# Shaping an antibody Fv against Tim50

The target is mitochondrial import inner membrane translocase subunit Tim50 from Dictyostelium discoideum.

Target sequence: PGGKKYTLVIDIDALTEITKTSKYPTLYKRAGLDFFLDHLRKDYEIYLYFNGNIPQNKYEQLQFKIDTNGKYFTGLLYPETGIKERNQFSKKIEMLDRDPSKVIFIDAASPYDHPNVINIGKFKSNSKDKLLIELLPVLESF

Starting Fv, numbered sequentially along each chain: VH: EVQLVESGGGLVQPGGSLRLSCAASGFTFSSYSMNWVRQAPGKGLEWVSYISSSGSWIYYADSVKGRFTISRDNAKNSLSLQMNSLRDEDTAVYYCARETIEYDSYGMDVWGQGTTVTVSS VL: DIQMTQSPSSVSASVGDRVTITCRASQGISSWLAWYQQKPGKAPKFLIYAASSLQSGVPSRFSGSGSGTDFTLTISSLQPEDFATYYCQQANSFPYTFGGGTKVEIK

Co-folded model of the target and the binder:
């Protein structure tokens, strides 16, 4: 909660998967998600990035499911309609008005060409990976 | 019974103001995003504005930006639309409509009966 | 803004007829499209969400299909209570936009 100059931008697909069931889609969190966010929020501003596959009217609901008490995320980033996801991501990063060397991107699948991009893959709810926990030492070394 | 009831419509001159209200009952109002949708006489539906369940996210149609203000009072289960600088083209029936809360359910599942706004010189 | 083009603007049909209404989005909207039915003097009624899923209480003669930009609402056997105006609406992004409507009227 104390403001550091470092910024973390995280694709929602790196953190969660929403699977379809009969009536209620189920949101699954990647292993260690709450520990990861709670630990990093001390040193990072954290932005949650919505890709173009989620309609805008669901953003607040999804943010609430991940961050029920509003303690993790500094804000949201999302694409403009009609612009490719990659271009949207690049434009949103430019609009943050932050030192690029202090902005780190955790991306799910995009081969986005930014010097500080860490691609950890799209989370699948049947995965037992611990990539978020394994990433902590890397992010703490900055 | 889930119910939305609009009020506040009436006759107003161009440049005037009106405040529309929508009273919600029969559901947990604070859990739902809300919309205003209007329909000019003999015309189709036009979305006007959206407000998220907490009130933190607000969007407007370009035709009303800067003139209309959507707000909600979750303690009173009410939705409001403050309409300023009204124009002839704002003449319509105004509906309040509840947004669905299911991830895969996209649309407005409960509508009020509407309140009529007539802007006439 | 995503323009929704609905056709036909009206259709004249008899009870028992199969009626097909189309809706085209100016940009891809995945399956984030809803259909509404509106009778004169009444508020719209929610029929179909996510392009093809029927809202609870909607008769099975209504069906929706499509994804991307091209969508269809079908009434397999028109009933007297189905004479109404039908609207599509994209829910992909703000501003939400509706099609122009299709009036289904008795022949």
């Amino acid at each position: 909660p104390g403001g550091k100059k470092y910024t973390l931008v995280i694709d929602i697909d790196a953190l969660t998967e929403i699977t379809k069931t009969s009536k209620y889609p189920t949101l699954y969190k990647r292993a260690g998600l709450d520990f990861f966010l709670d630990h990093l929020r001390k040193d990072y501003e954290i932005y949650l990035y919505f890709n173009g596959n989620i309609p805008q009217n669901k953003y607040e609901q999804l943010q609430f499911k991940i961050d029920t008490n509003g303690k993790y995320f500094t804000g949201l980033l999302y694409p403009e309609t009609g612009i490719k996801e990659r271009n949207q991501f690049s434009k949103k990063i430019e609009m943050l008005d932050r030192d690029p060397s202090k902005v780190i991107f955790i991306d799910a699948a995009s081969p986005y060409d930014h010097p500080n991009v860490i691609n950890i893959g799209k989370f699948k709810s049947n995965s037992k990976d611990k990539l978020l926990i394994e990433l902590l030492p890397v992010l703490e070394s900055f | 019974e889930v119910q939305l009831v609009e009020s506040g419509g009436g006759l107003v001159q161009p440049g005037g103001s009106l405040r529309l209200s929508c009273a919600a009952s029969g559901f947990t109002f604070s859990s739902y995003s809300m919309n205003w949708v209007r329909q000019a006489p003999g015309k189709g539906l036009e979305w006007v504005s959206y407000i998220s369940s907490s009130g933190s996210w607000i969007y407007y149609a370009d035709s009303v930006k800067g003139r209309f203000t959507i707000s909600r009072d979750n303690a009173k289960n009410s939705l409001s639309l403050q309409m300023n600088s009204l124009r002839d083209e704002d003449t319509a029936v105004y509906y309040c409509a509840r947004e669905t809360i299911e991830y895969d359910s996209y649309g407005m599942d409960v509508w009020g009966q509407g309140t009529t706004v007539t802007v006439s010189s | 803004d995503i323009q929704m083009t609905q056709s036909p603007s009206s259709v004249s049909a008899s009870v028992g007829d199969r009626v097909t209404i189309t809706c085209r989005a100016s940009q891809g909207i995945s399956s984030w499209l809803a259909w509404y039915q509106q009778k004169p003097g009444k508020a719209p009624k929610f029929l179909i969400y996510a392009a093809s899923s029927l809202q609870s209480g909607v008769p099975s003669r209504f069906s929706g299909s499509g994804s991307g930009t091209d969508f269809t609402l079908t009434i397999s056997s028109l009933q007297p209570e189905d004479f109404a105006t039908y609207y599509c609406q994209q829910a992909n992004s703000f501003p939400y936009t509706f099609g122009g409507g299709t009036k289904v009227e008795i022949k």

All structures and changes in binding described here come from computation, not measurement.

## Step 1. VH positions 54, 57, 101 and 103

VH takes arginine in place of Ser54 and tyrosine in place of Trp57 in CDR-H2, with valine in place of Ile101 and tryptophan in place of Tyr103 in CDR-H3. The design ranks as poorly as the start, but becomes the template, the running best on which further swaps are made. Neither Fv is placed reliably on the target, so contacts cannot be compared.

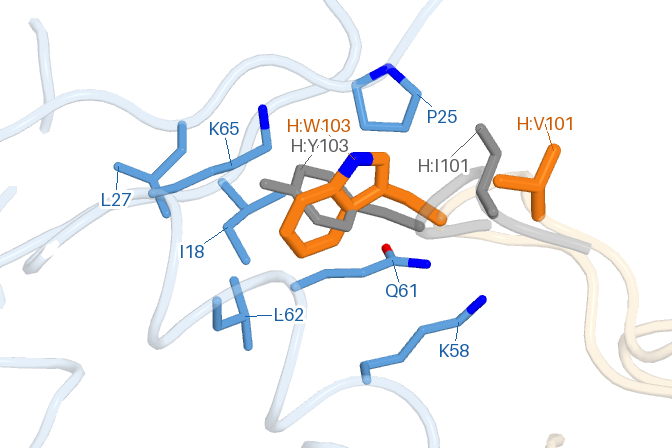
Tryptophan in place of VH Tyr103 and valine in place of VH Ile101 near target Pro25, Lys58 and Gln61, with old side chains gray, new ones orange and target residues blue. The close-ups each come from a single predicted structure, whose polar contacts are dashed; the description keeps to bonds found in a majority of the models.

## Step 2. VH position 101

Isoleucine returns in place of VH Val101. The ranking hardly moves, and the template stays. With the binding mode still uncertain, the extra methylene group has no visible role.

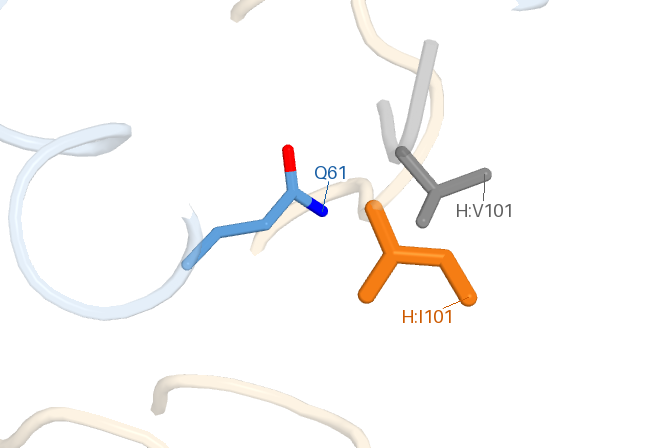
Isoleucine in place of VH Val101, beside target Gln61.

## Step 3. VH positions 31, 54 and 103

VH receives aspartate in place of Ser31 in CDR-H1, serine in place of Arg54 and phenylalanine in place of Trp103. The prediction is just as poor, and the swaps are dropped. A more negative surface with a smaller ring still yields no dependable complex.

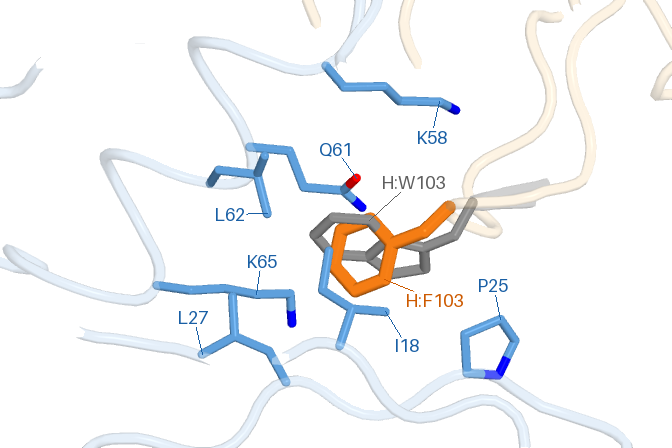
Phenylalanine in place of VH Trp103, near target Ile18, Pro25 and Leu62.

## Step 4. VH positions 54 and 103, VL position 30

This step puts serine in place of VH Arg54, tyrosine in place of VH Trp103 and, in CDR-L1, tyrosine in place of VL Ser30. It ranks equally poorly, so the template stands. How the Fv sits on the target remains unresolved.

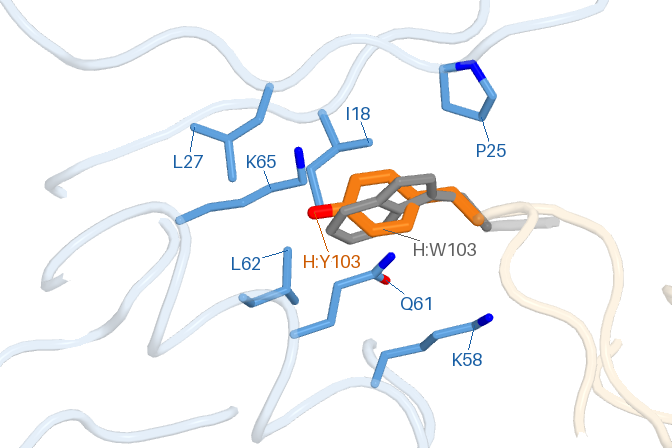
Tyrosine in place of VH Trp103, near target Pro25, Lys58 and Leu62.

## Step 5. VH position 102, VL positions 30 and 92

The swaps are aspartate in place of VH Glu102, tyrosine in place of VL Ser30 and, in CDR-L3, histidine in place of VL Asn92. They bring a predicted gain and form the new template.

A defined interface now emerges. VH Asp102 lies against target Lys23 and hydrogen-bonds through its backbone to target Lys58, a positively charged setting that suits an acid. VL Tyr30 covers target Gly52 and Asn53, where glycine leaves room for a flat ring. VL His92 hydrogen-bonds to the backbone of target Gly52 and pairs main chains with target Gln56. No single swap can be credited.

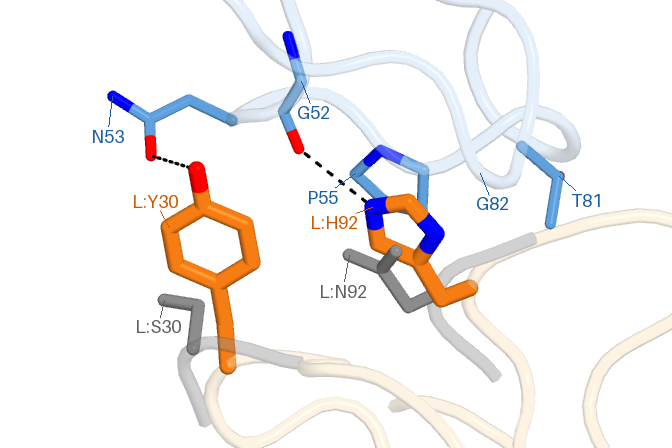
Histidine in place of VL Asn92 and tyrosine in place of VL Ser30, near target Gly52, Asn53 and Pro55.

## Step 6. VH positions 54 and 102, VL position 92

Serine goes in place of VH Arg54, glutamate in place of VH Asp102 and asparagine in place of VL His92. The combination is expected to hurt and is discarded.

In the template, VH Arg54 rests on target Glu60 and Phe64, while the other two residues make the contacts just described. The variant loses its reliable placement altogether. It still carries VL Tyr30, so that ring is apparently not enough to hold the interface.

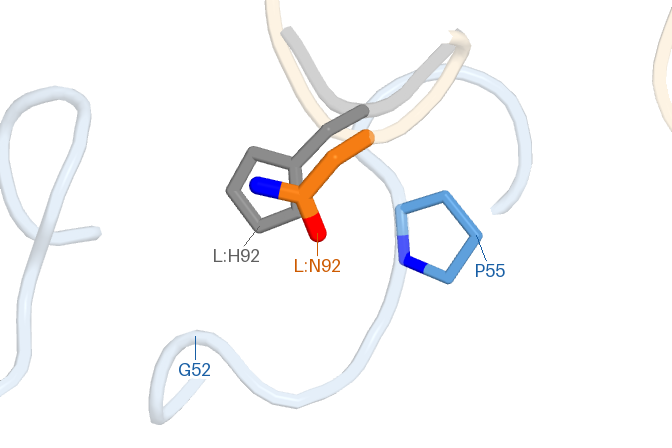
Asparagine in place of VL His92, near target Gly52 and Pro55.

## Step 7. VH positions 56 and 104, VL positions 30 and 32

VH takes histidine in place of Ser56 and glutamate in place of Asp104, while VL takes serine in place of Tyr30 and leucine in place of Trp32. The design ranks lower, leaving the template unchanged.

Beforehand, VH Ser56 hydrogen-bonds to target Glu60, VH Asp104 grazes target Lys20, and the VL rings cover target Gly52, Asn53 and Pro55. Afterward, the binding mode is uncertain. Stripping aromatic cover from that target loop is a plausible cause, though the VH swaps may contribute.

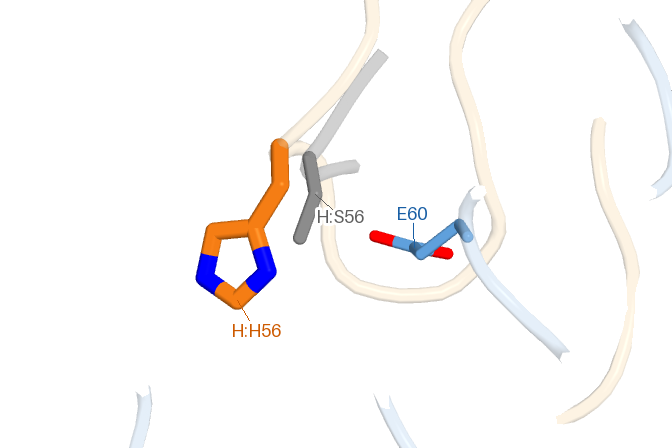
Histidine in place of VH Ser56, beside target Glu60.

## Step 8. VL positions 27 and 94

VL receives tyrosine in place of Gln27 in CDR-L1 and histidine in place of Phe94 in CDR-L3. The predicted effect is about neutral, and neither is kept.

VL Tyr27 leans on target Thr81, as glutamine does. VL His94 adds a hydrogen bond to target Gln56 but gives up phenylalanine's packing on target Asn57, which also loses contact with VH Tyr50 and VL Ala91. The gains and losses may cancel.

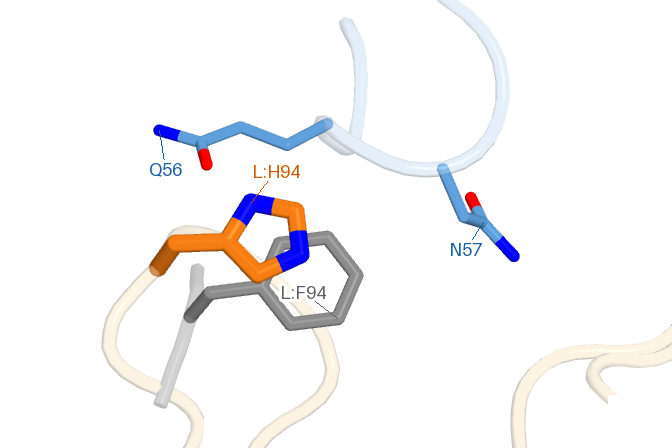
Histidine in place of VL Phe94, beside target Gln56 and Asn57.

## Step 9. VH positions 54 and 101, VL positions 92 and 93

This step puts serine in place of VH Arg54, isoleucine in place of VH Val101, asparagine in place of VL His92 and arginine in place of VL Ser93. The predicted effect is positive, and all four enter the template.

Where VL Ser93 only brushes target Gln56, the longer arginine lies along target Gln56 and Tyr78 and hydrogen-bonds to the backbone of target Ile54. VH Ser54 offers its hydroxyl to target Glu60, although VH Ser56 lets go of it. VL Asn92 retains the main-chain bond to target Gln56, and VH Ile101 makes only light contact.

VH Ser54 and VL Asn92 also appear in step 6, which suggests that lengthening VH Asp102 causes the loss there, though the other swaps here could be compensating.

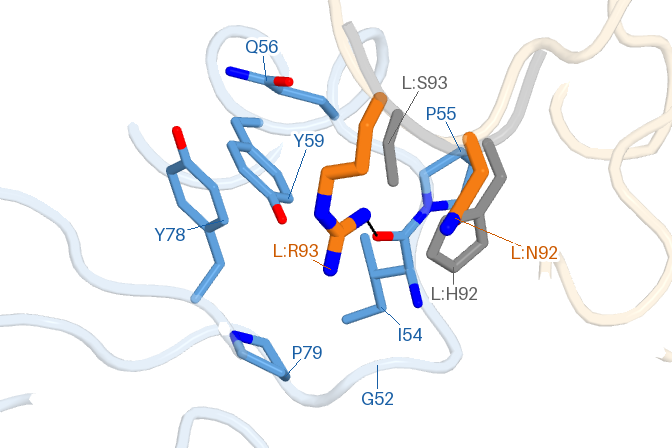
Arginine in place of VL Ser93 and asparagine in place of VL His92, near target Ile54, Gln56 and Tyr78.

## Step 10. VH positions 108 and 110

At the base of CDR-H3, phenylalanine goes in place of VH Met108 and tyrosine in place of VH Val110. Little change is predicted, and the template is retained. Neither position engages the target steadily before or after, which probably explains the indifference.

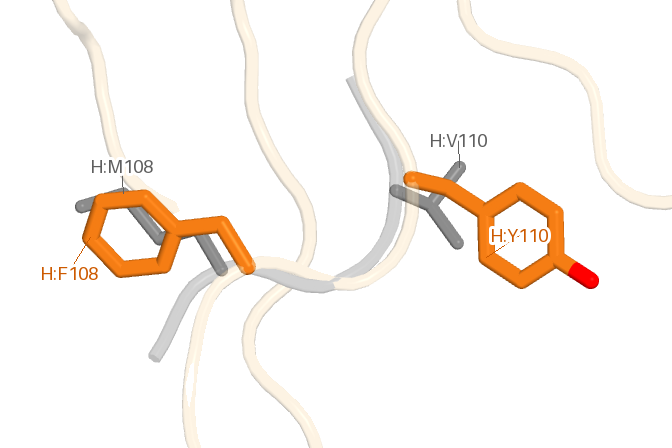
Phenylalanine in place of VH Met108 and tyrosine in place of VH Val110, with no target residue close enough to draw.

## Step 11. VH position 50, VL position 91

The swaps are tryptophan in place of VH Tyr50 in CDR-H2 and tyrosine in place of VL Ala91 in CDR-L3. The design ranks about level and is set aside.

VL Tyr91 packs against target Pro55, which alanine scarcely reaches, while VH Trp50, like tyrosine, only skims target Asn57. Hydrogen bonds disappear from VH Ser52 and Ser54 to target Glu60 and from VH Glu99 to target Asn57, perhaps offsetting the added packing.

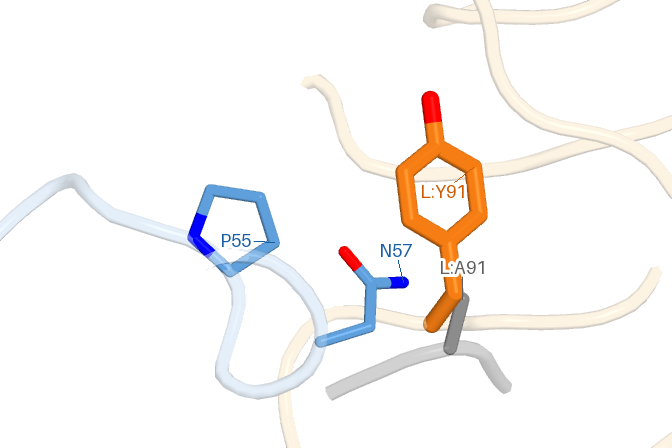
Tyrosine in place of VL Ala91, near target Pro55 and Asn57.

## Step 12. VH positions 33 and 50

VH takes asparagine in place of Ser33 in CDR-H1 and arginine in place of Tyr50. The pair is expected to make little difference and is not adopted.

VH Arg50 reaches the backbone of target Asn57 with a hydrogen bond, and VH Asn33 makes glancing contacts where serine has no steady ones. However, VH Asp102 packing and a VH Trp103 backbone bond are lost at target Lys23, so the exchange appears even.

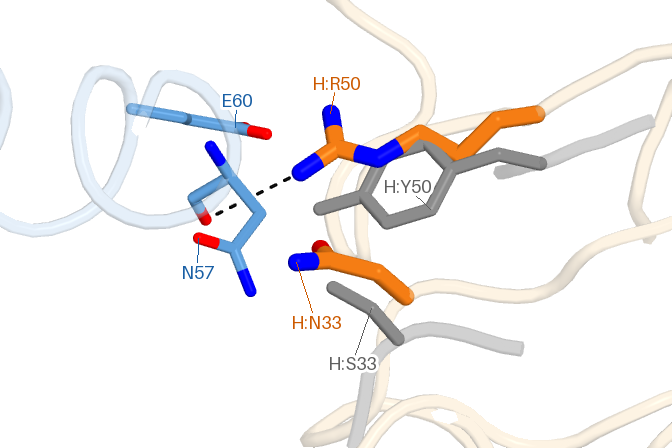
Arginine in place of VH Tyr50 and asparagine in place of VH Ser33, near target Asn57 and Glu60.

## Step 13. VL positions 30 and 96

VL receives threonine in place of Tyr30 and, in CDR-L3, glutamine in place of Tyr96. The result is a predicted loss, so both tyrosines stay.

VL Thr30 hardly reaches target Gly52 and Asn53, and VL Gln96 loses tyrosine's hydrogen bond to target Asn57. The smaller side chains probably cannot span these gaps, though their effects are not separated.

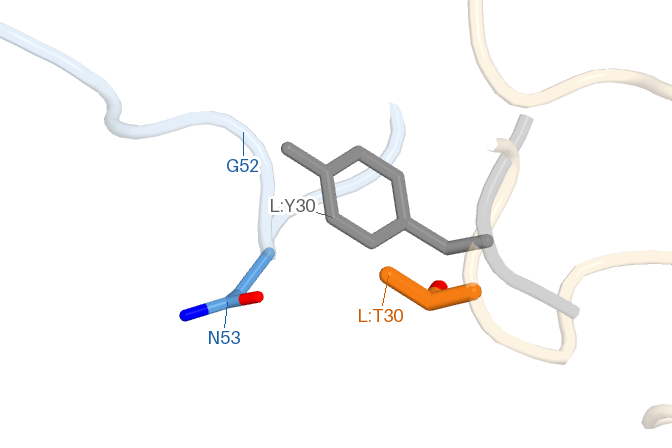
Threonine in place of VL Tyr30, beside target Gly52 and Asn53.

## Step 14. VH position 53, VL position 54

Tyrosine goes in place of VH Ser53 in CDR-H2, and arginine in place of VL Leu54 in CDR-L2. The design ranks slightly higher and becomes the template.

Serine merely grazes target Glu60, whereas the ring lies across Glu60 and Gln61 on the target helix. VL position 54 has no steady contact either way, making the tyrosine the likelier contributor.

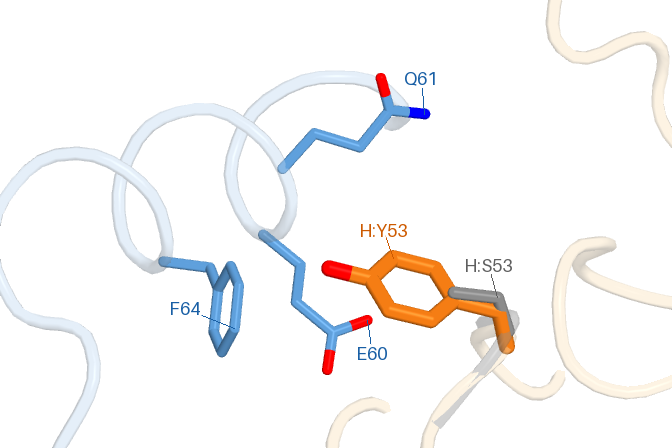
Tyrosine in place of VH Ser53, near target Glu60, Gln61 and Phe64.

## Step 15. VH positions 33 and 53, VL position 54

This step puts asparagine in place of VH Ser33, serine in place of VH Tyr53 and leucine in place of VL Arg54. The predicted effect is negative, and the template holds.

The ring's packing on the helix disappears, as does a backbone hydrogen bond from VL Ala91 to target Asn57. VH Asn33 only brushes target Asn57 and Glu60, seemingly too little to compensate.

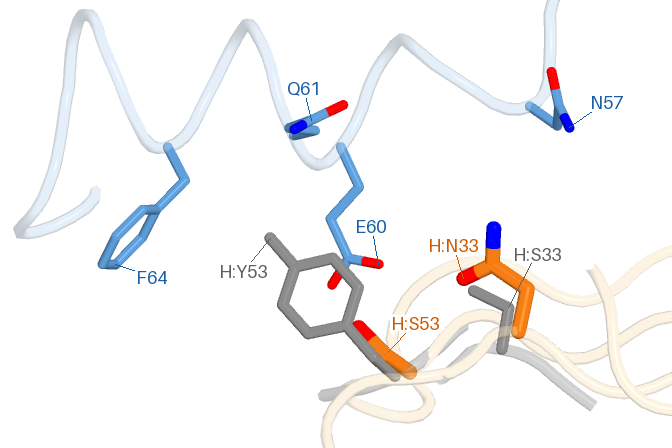
Serine in place of VH Tyr53 and asparagine in place of VH Ser33, near target Asn57, Glu60 and Gln61.

## Step 16. VH positions 33, 50 and 58, VL positions 89 and 91

VH takes histidine in place of Ser33, tryptophan in place of Tyr50 and threonine in place of Ile58, while VL takes leucine in place of Gln89 and tyrosine in place of Ala91. Together they are expected to help, and all are kept.

VH His33 now hydrogen-bonds to the backbone of target Asn57, and VH Trp50 packs against that residue. The backbones of VH Ile101 and Ser105 gain bonds to target Gln61 and Lys58, respectively. VL Tyr91 trades a backbone bond to target Asn57 for faint contacts, while VH position 58 and VL position 89 still lack steady ones.

Since VH Trp50 with VL Tyr91 is about neutral in step 11, VH His33 may make the difference, but it is never tested alone.

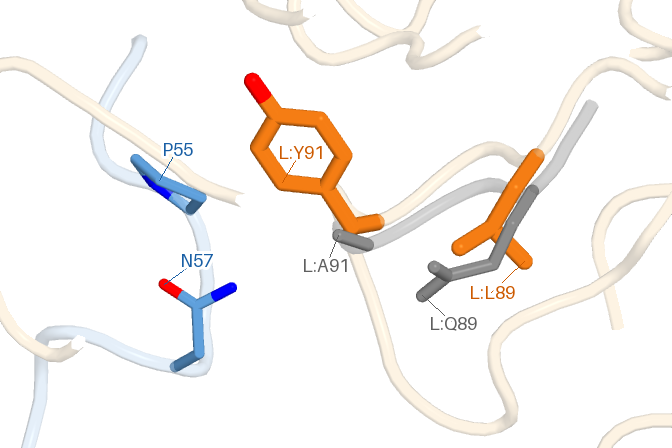
Tyrosine in place of VL Ala91 and leucine in place of VL Gln89, near target Pro55 and Asn57.

## What Tim50 wants from a binder

The best design is that of step 16, which builds on steps 1, 5, 9 and 14. It ranks far higher than the start, and its interface is predicted with moderate confidence.

Final Fv: VH: EVQLVESGGGLVQPGGSLRLSCAASGFTFSSYHMNWVRQAPGKGLEWVSWISYSGSYTYYADSVKGRFTISRDNAKNSLSLQMNSLRDEDTAVYYCARETIDWDSYGMDVWGQGTTVTVSS VL: DIQMTQSPSSVSASVGDRVTITCRASQGIYSWLAWYQQKPGKAPKFLIYAASSRQSGVPSRFSGSGSGTDFTLTISSLQPEDFATYYCLQYNRFPYTFGGGTKVEIK

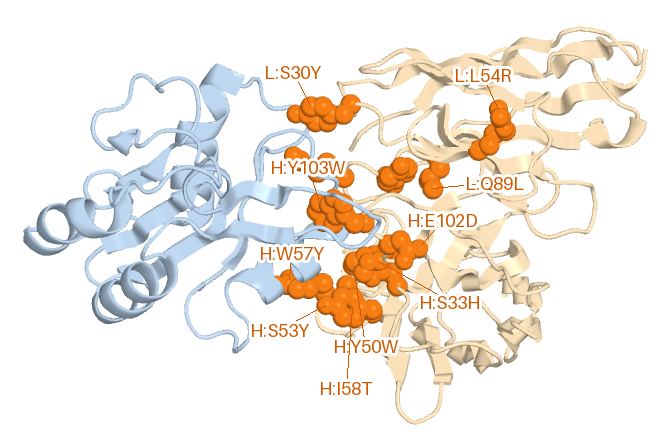
The final complex, with the target pale blue, the binder pale orange and side chains that differ from the start as orange spheres.

The predictions favor a binder that surrounds the target helix from Gln56 to Gln63 with rings and hydrogen-bonding groups. VH His33, VH Trp50, VL Phe94 and VL Tyr96 gather around target Asn57. At target Glu60, the small hydroxyl side chains of VH Ser52 and Ser54 supply hydrogen bonds, while VH Tyr53 and Tyr57 supply packing.

Beside the helix, they favor aromatic VL Tyr30 and Trp32 over the target loop from Gly52 to Pro55, and the long VL Arg93 against target Gln56 and Tyr78. In CDR-H3, the short acid VH Asp102 meets target Lys23 and Lys58. VH Trp103 covers a patch including target Ile18, Pro25 and Leu62, although no alternative is tested once the interface is defined.

The predictions argue against combinations that shrink VL Tyr30, VL Trp32, VL Tyr96 or VH Tyr53, or that lengthen VH Asp102, and they show no benefit from extra bulk at the base of CDR-H3. Because nearly all swaps come in groups, these preferences are firmer for the combinations than for any one residue.